# Mutating a minibinder against MraZ

The target was the transcriptional regulator MraZ from Actinomycetaceae.

Target sequence: MFMGSYSPRLDDKGRLILPAKFREELSDGLVLTRGQERCLYAFPMREFERMYAQLQAAPISQKRARDYMRVMLSGADQQTPDKQGRITIAPPLRAYASLSRELAVNGVGSRLEIWDAATWDAYLAEQESVFASTAEEIIPGFF

Starting binder: DIARAFALELMRSYLEQSRKARREARRGRRRRARKAARKASASFNLLQMFFSPATIVRVYREVTQ

All structures and binding outcomes here were computational predictions; none was measured.

## 1. Binder positions 51 and 60

The first mutant combined F to V at position 51 with Y to N at position 60. In a loop, F51 touched target Q36 and Y68 and made a backbone hydrogen bond to R111. In helix 3, Y60 lay against target I139 and P140 and hydrogen-bonded to the I138 backbone.

The pair seemed to hurt predicted binding, so the starting design remained the incumbent. V51 only grazed its partners, N60 made no lasting contact, and the binder shifted. The smaller side chains probably reached less well, though neither could be blamed alone.

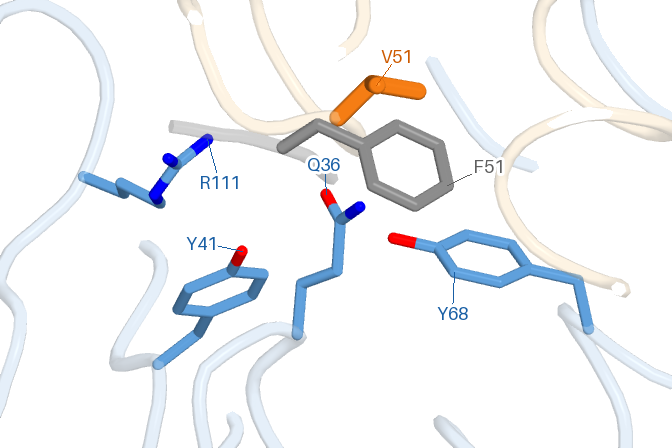
F to V at binder position 51, with the old side chain gray, the new one orange, and target Q36, Y41, Y68 and R111 blue. The close-ups each come from a single predicted structure, whose polar contacts are dashed; the text follows the consensus of the predictions, so the two can differ.

## 2. Binder position 46

The mutation was L to F at position 46, in helix 2, where leucine rested against target Q54 and L55.

Next to the incumbent, this mutant was predicted to bind far worse. F46 reached target M51, L55, Y68 and M69, while binder A42 lost target Q54 and A57, and binder F50 lost its backbone bond to target Y41. The ring apparently gained its contacts by displacing its neighbors.

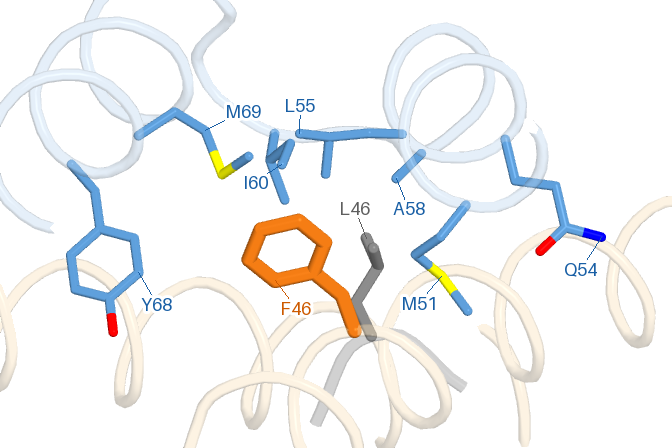
L to F at binder position 46, with target M51, Q54, L55, Y68 and M69.

## 3. Binder positions 39 and 41

K to L at position 39 came with S to A at position 41, both in helix 2. K39 touched target P59, and S41 brushed target Q54.

My read of the prediction was a probable loss in affinity. L39 still met target P59, but A41 had no steady partner and binder A42 lost target Q54. A looser fit around that glutamine may have contributed.

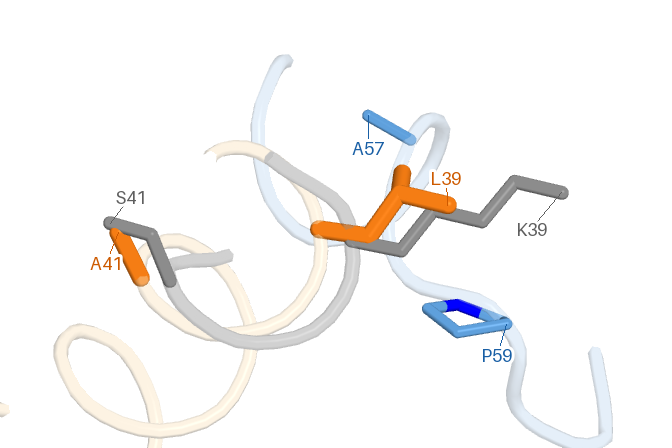
K to L at binder position 39 and S to A at position 41, with target A57 and P59.

## 4. Binder positions 6 and 14

Helix 1 received F to Y at position 6 and Y to L at position 14. F6 sat among target I60, R64, A65 and Y68, while Y14 touched target P140 and hydrogen-bonded to its backbone.

In the model, this looked like a large step backward. The binder could not be placed reliably. Burying a new hydroxyl at position 6 or removing one at position 14 might each have been costly.

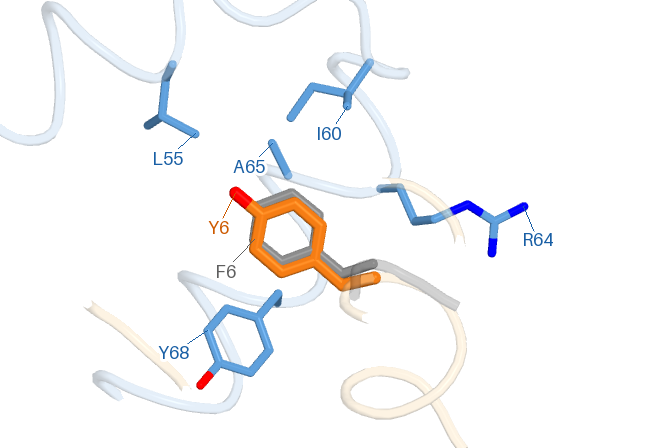
F to Y at binder position 6, with target L55, I60, R64, A65 and Y68.

## 5. Binder position 3

This mutant carried A to L at position 3, where helix 1 met target Y68.

Introducing leucine decreased the predicted affinity. L3 kept target Y68 and added M72, and binder S52 gained a backbone hydrogen bond to target Q36. These extra contacts did not explain the loss.

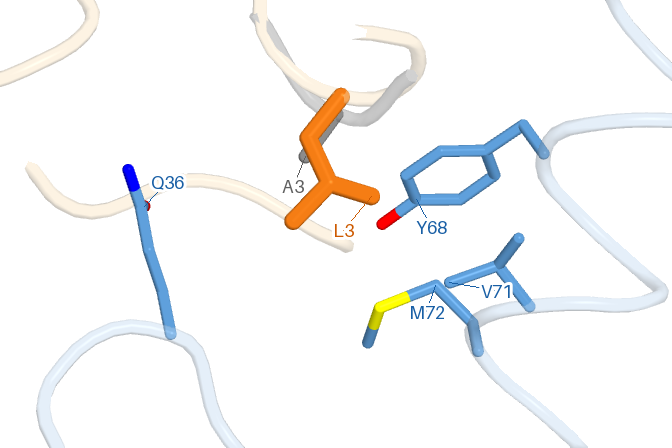
A to L at binder position 3, with target Q36, Y68, V71 and M72.

## 6. Binder positions 13 and 45

S to K at position 13 was paired with N to D at position 45. S13, in helix 1, touched target P59; N45, in helix 2, touched target Q54.

The pair seemed to hurt predicted binding badly, and no dependable binding arrangement emerged. Charges are expensive to remove from water, so placing either beside an uncharged partner may have been responsible.

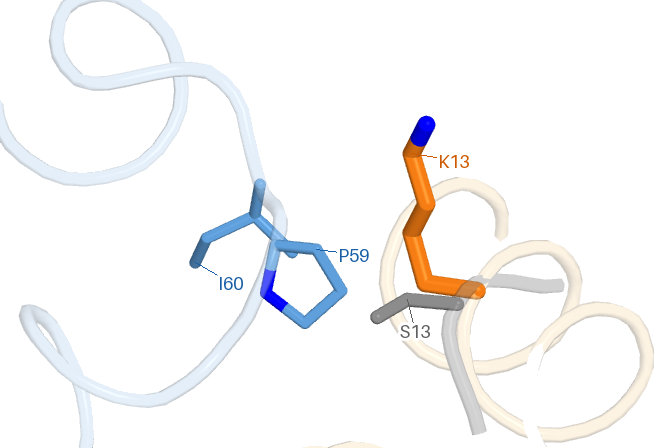
S to K at binder position 13, with target P59 and I60.

## 7. Binder position 6

F to N at position 6 replaced the ring lying among target I60, R64, A65 and Y68.

Compared with the incumbent, the mutant was expected to bind far worse. Its placement was too uncertain to assign contacts. Together with the earlier tyrosine mutant, this suggested that the patch preferred a large, wholly nonpolar side chain.

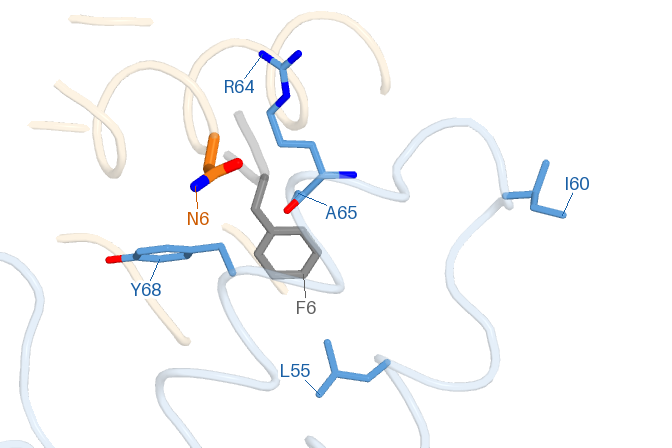
F to N at binder position 6, with target L55, I60, R64, A65 and Y68.

## 8. Binder position 9

The mutation was E to R at position 9, in helix 1. The glutamate touched target I60, S61 and R64, hydrogen-bonding to the S61 backbone and forming a salt bridge with R64.

I read the prediction as a probable large loss in affinity. R9 still touched target I60 and R64, but both polar bonds were gone. Two positive charges now sat close together and likely repelled each other.

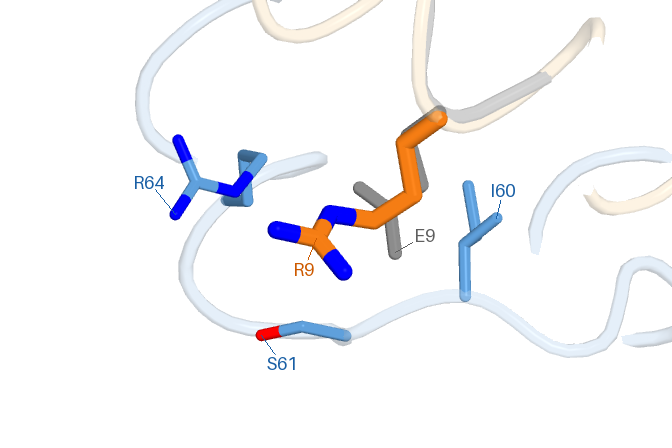
E to R at binder position 9, with target I60, S61 and R64.

## 9. Binder positions 44 and 51

F to L at position 44 accompanied F to Y at position 51. F44, in helix 2, leaned on target F142; F51 met target Q36 and Y68, with a backbone bond to R111.

Honestly, this mutant looked like a wash in the model, and the incumbent stayed. L44 lost steady contact, while Y51 kept target Q36 and Y68 without the R111 bond. Those lost interactions were perhaps dispensable, unless the mutations offset each other.

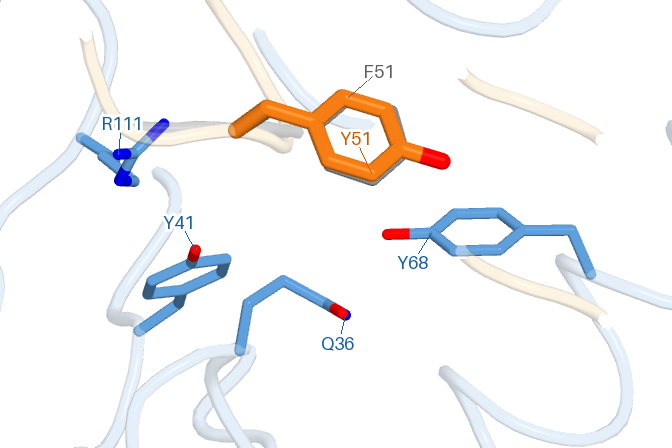
F to Y at binder position 51, with target Q36, Y41, Y68 and R111.

## 10. Binder position 50

Next came F to N at position 50, at the end of helix 2. F50 nestled against target F43, M51, Y68 and M72 and made a backbone hydrogen bond to Y41.

Introducing asparagine increased the predicted affinity, and this mutant became the incumbent. N50 kept the bond to target Y41 and both touched and hydrogen-bonded to Y68. Binder F6 gained target L55, binder N45 hydrogen-bonded to target Q54, and binder M49 traded target F43 for R50. The smaller amide probably supplied a polar partner while letting the helices settle.

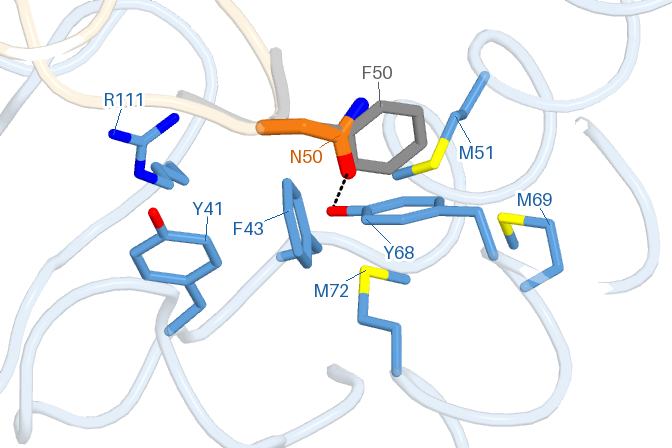
F to N at binder position 50, with target Y41, F43, M51, Y68 and M72.

## 11. Binder position 39

The new incumbent received K to W at position 39, where lysine lay against target P59.

The mutation seemed to hurt modelled binding greatly. W39 still touched that proline and nothing else changed, so the contacts offered no explanation.

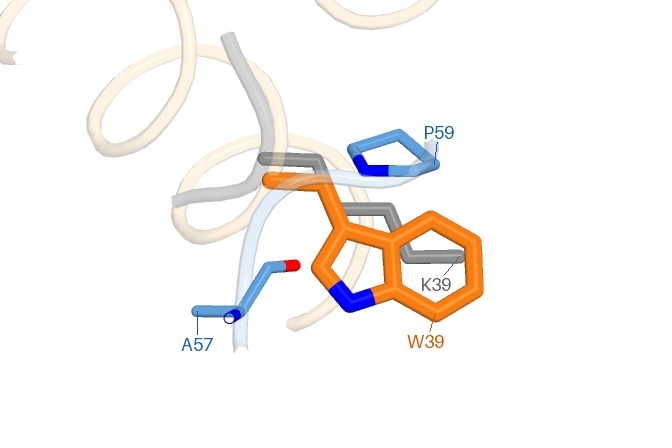
K to W at binder position 39, with target A57 and P59.

## 12. Binder positions 49 and 50

This mutant joined M to E at position 49 with N to L at position 50. M49, in helix 2, touched target R50 and M51 and made a backbone bond to R111; N50 hydrogen-bonded to target Y41 and Y68.

Next to the incumbent, it was predicted to bind worse. Both backbone bonds survived, but E49 sat near the negative target E47. L50 touched target M51, Y68 and M72 without the Y68 hydrogen bond. Binder F6 also lost target L55, and binder N45 its bond to target Q54. Repulsion, lost hydrogen bonds or both could have mattered.

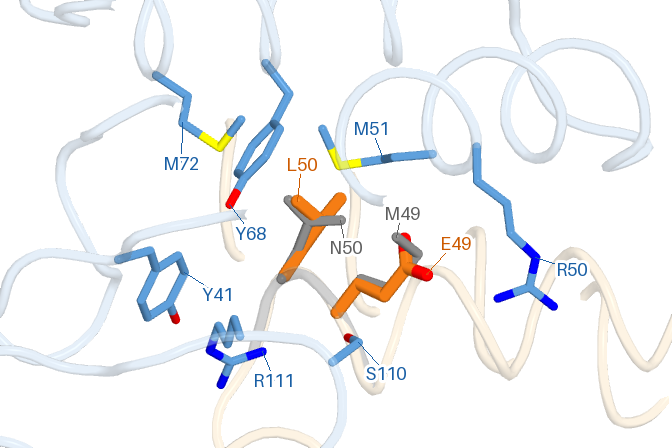
M to E at binder position 49 and N to L at position 50, with target Y41, R50, M51, Y68 and R111.

## 13. Binder positions 13 and 60

S to W at position 13 came with Y to W at position 60. In the incumbent, S13 only skimmed target P59 and I60, while Y60 rested on target E137, I139 and P140.

My read of the model was a probable loss in affinity. W13 pressed against target P59 and I60, but W60 had no stable contact. Binder F6 lost target A65, and binder Q17 lost target P59. Either bulky ring may have fitted poorly.

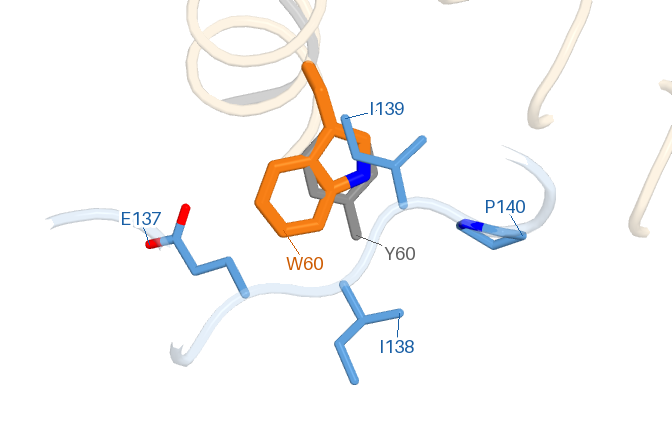
Y to W at binder position 60, with target E137, I138, I139 and P140.

## 14. Binder position 13

S to F at position 13 changed only the serine that skimmed target P59 and I60.

This looked like a large step backward in predicted binding. F13 engaged both residues, and binder F6 again lost target A65, suggesting that a ring here nudged helix 1 out of place. Size was not the whole story, since the mutant with tryptophan had suffered less.

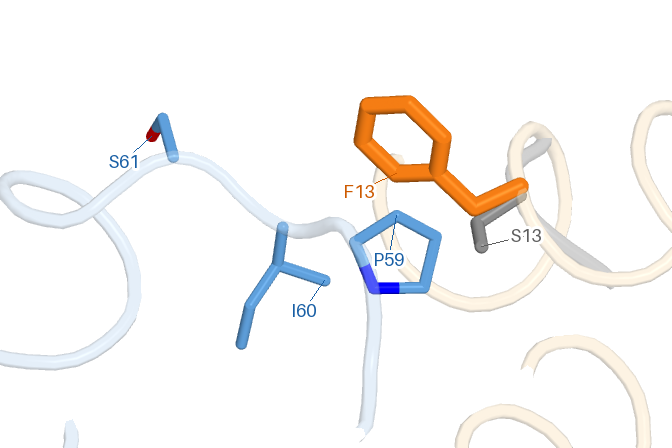
S to F at binder position 13, with target P59, I60 and S61.

## 15. Binder position 49

M to H at position 49 replaced the methionine that touched target R50 and M51 and made a backbone bond to R111.

Introducing histidine sharply decreased the computed affinity. H49 kept target M51 and R111 but lost R50, and binder N45 lost its bond to target Q54, although binder S52 gained one to target Y123. As the glutamate mutant had hinted, this site probably preferred a flexible, nonpolar chain.

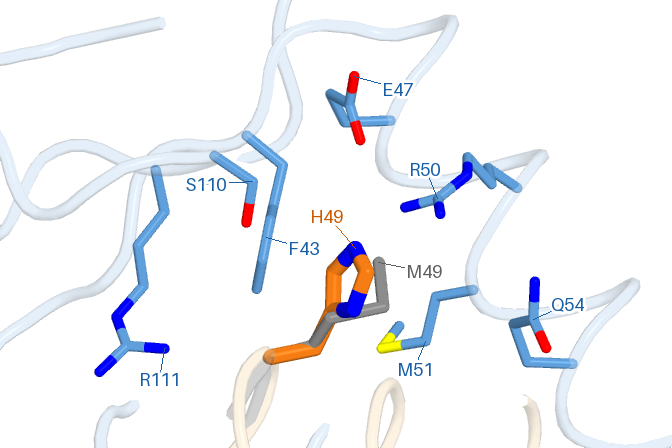
M to H at binder position 49, with target E47, R50, M51, Q54 and R111.

## 16. Binder positions 5 and 52

A to E at position 5 was combined with S to H at position 52. A5, in helix 1, touched target R64; S52, in the loop, hydrogen-bonded to target E37.

The pair seemed to help predicted binding, and both mutations entered the incumbent. E5 formed a salt bridge with target R64. H52 lay against target Q36, E37, E113 and W115 and hydrogen-bonded to E113, while binder T55 lost its bond to target E37. Charge pairing, the broader loop contact or both could have supplied the gain.

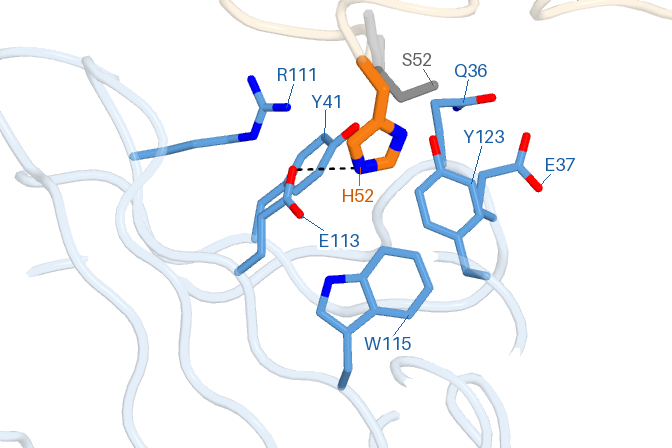
S to H at binder position 52, with target Q36, E37, E113 and W115.

## 17. Binder position 52

H to Y at position 52 exchanged the ring that met target Q36, E37, E113 and W115.

Against the incumbent, this mutant was modelled to bind far worse. Y52 still touched and hydrogen-bonded to target E113 but lost the other partners. The longer side chain probably could not sit where histidine had.

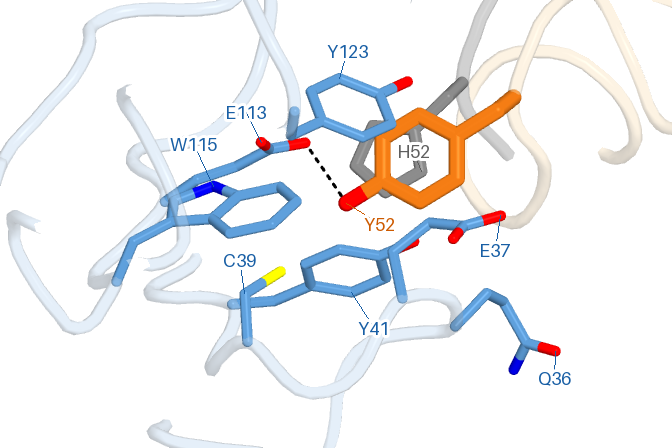
H to Y at binder position 52, with target Q36, E37, E113 and W115.

## 18. Binder position 11

M to Q at position 11 altered a helix 1 residue with no persistent target contact.

I read this as probably no real difference in predicted affinity, and the incumbent was kept. Q11 likewise had no steady partner, which likely explained the tolerance, although binder Y14 and Y60 lost their interactions with target P140.

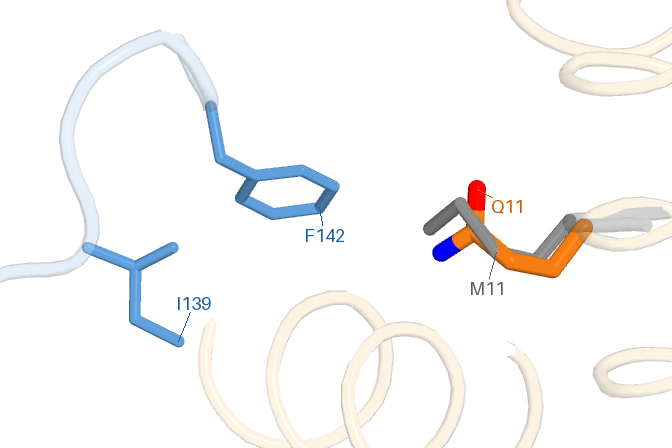
M to Q at binder position 11, with target I139 and F142.

## The best design

The best design carried A to E at position 5, F to N at position 50 and S to H at position 52. It was predicted to bind far better than the start, with a confidently modelled interface.

Final binder: DIAREFALELMRSYLEQSRKARREARRGRRRRARKAARKASASFNLLQMNFHPATIVRVYREVTQ

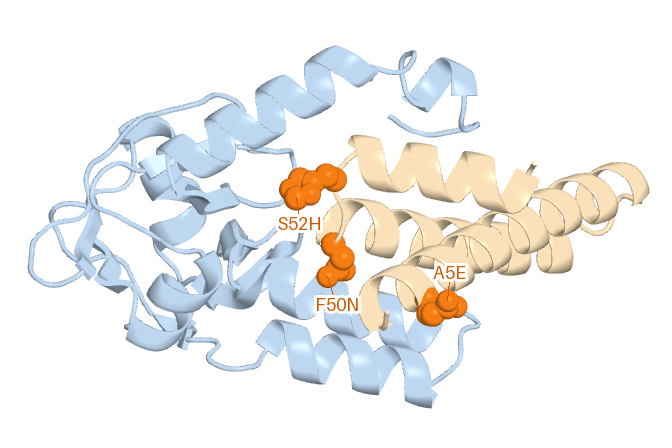
The whole final complex, with the target pale blue, the binder pale orange, and side chains that differ from the start as orange spheres.

## What MraZ wanted from a binder

On helix 1, the predictions favored a nonpolar ring, F6, against target L55, I60, A65 and Y68, and an acidic E9 beside target S61 and R64. Binder E5 also paired with that arginine, though its contribution was never isolated. Position 13 did best as a small serine.

On helix 2, they favored lysine at 39, leucine at 46 and flexible methionine at 49, with asparagine at 50 hydrogen-bonding to target Y68. Binder N45 bonded to target Q54 in the best design. In the loop, they favored a compact, polar histidine at 52 beside target E113 and W115. Support for an aromatic residue at binder position 51, and for tyrosine at 60 against target I139 and P140, came only from paired mutations.

The predictions argued against a positive charge at binder position 9, polar groups at 6 or 49, and large rings at 13, 39, 46 or 52. Added contacts alone were a poor guide: the favored side chains matched the local charge and hydrogen-bonding partners while letting their neighbors stay seated.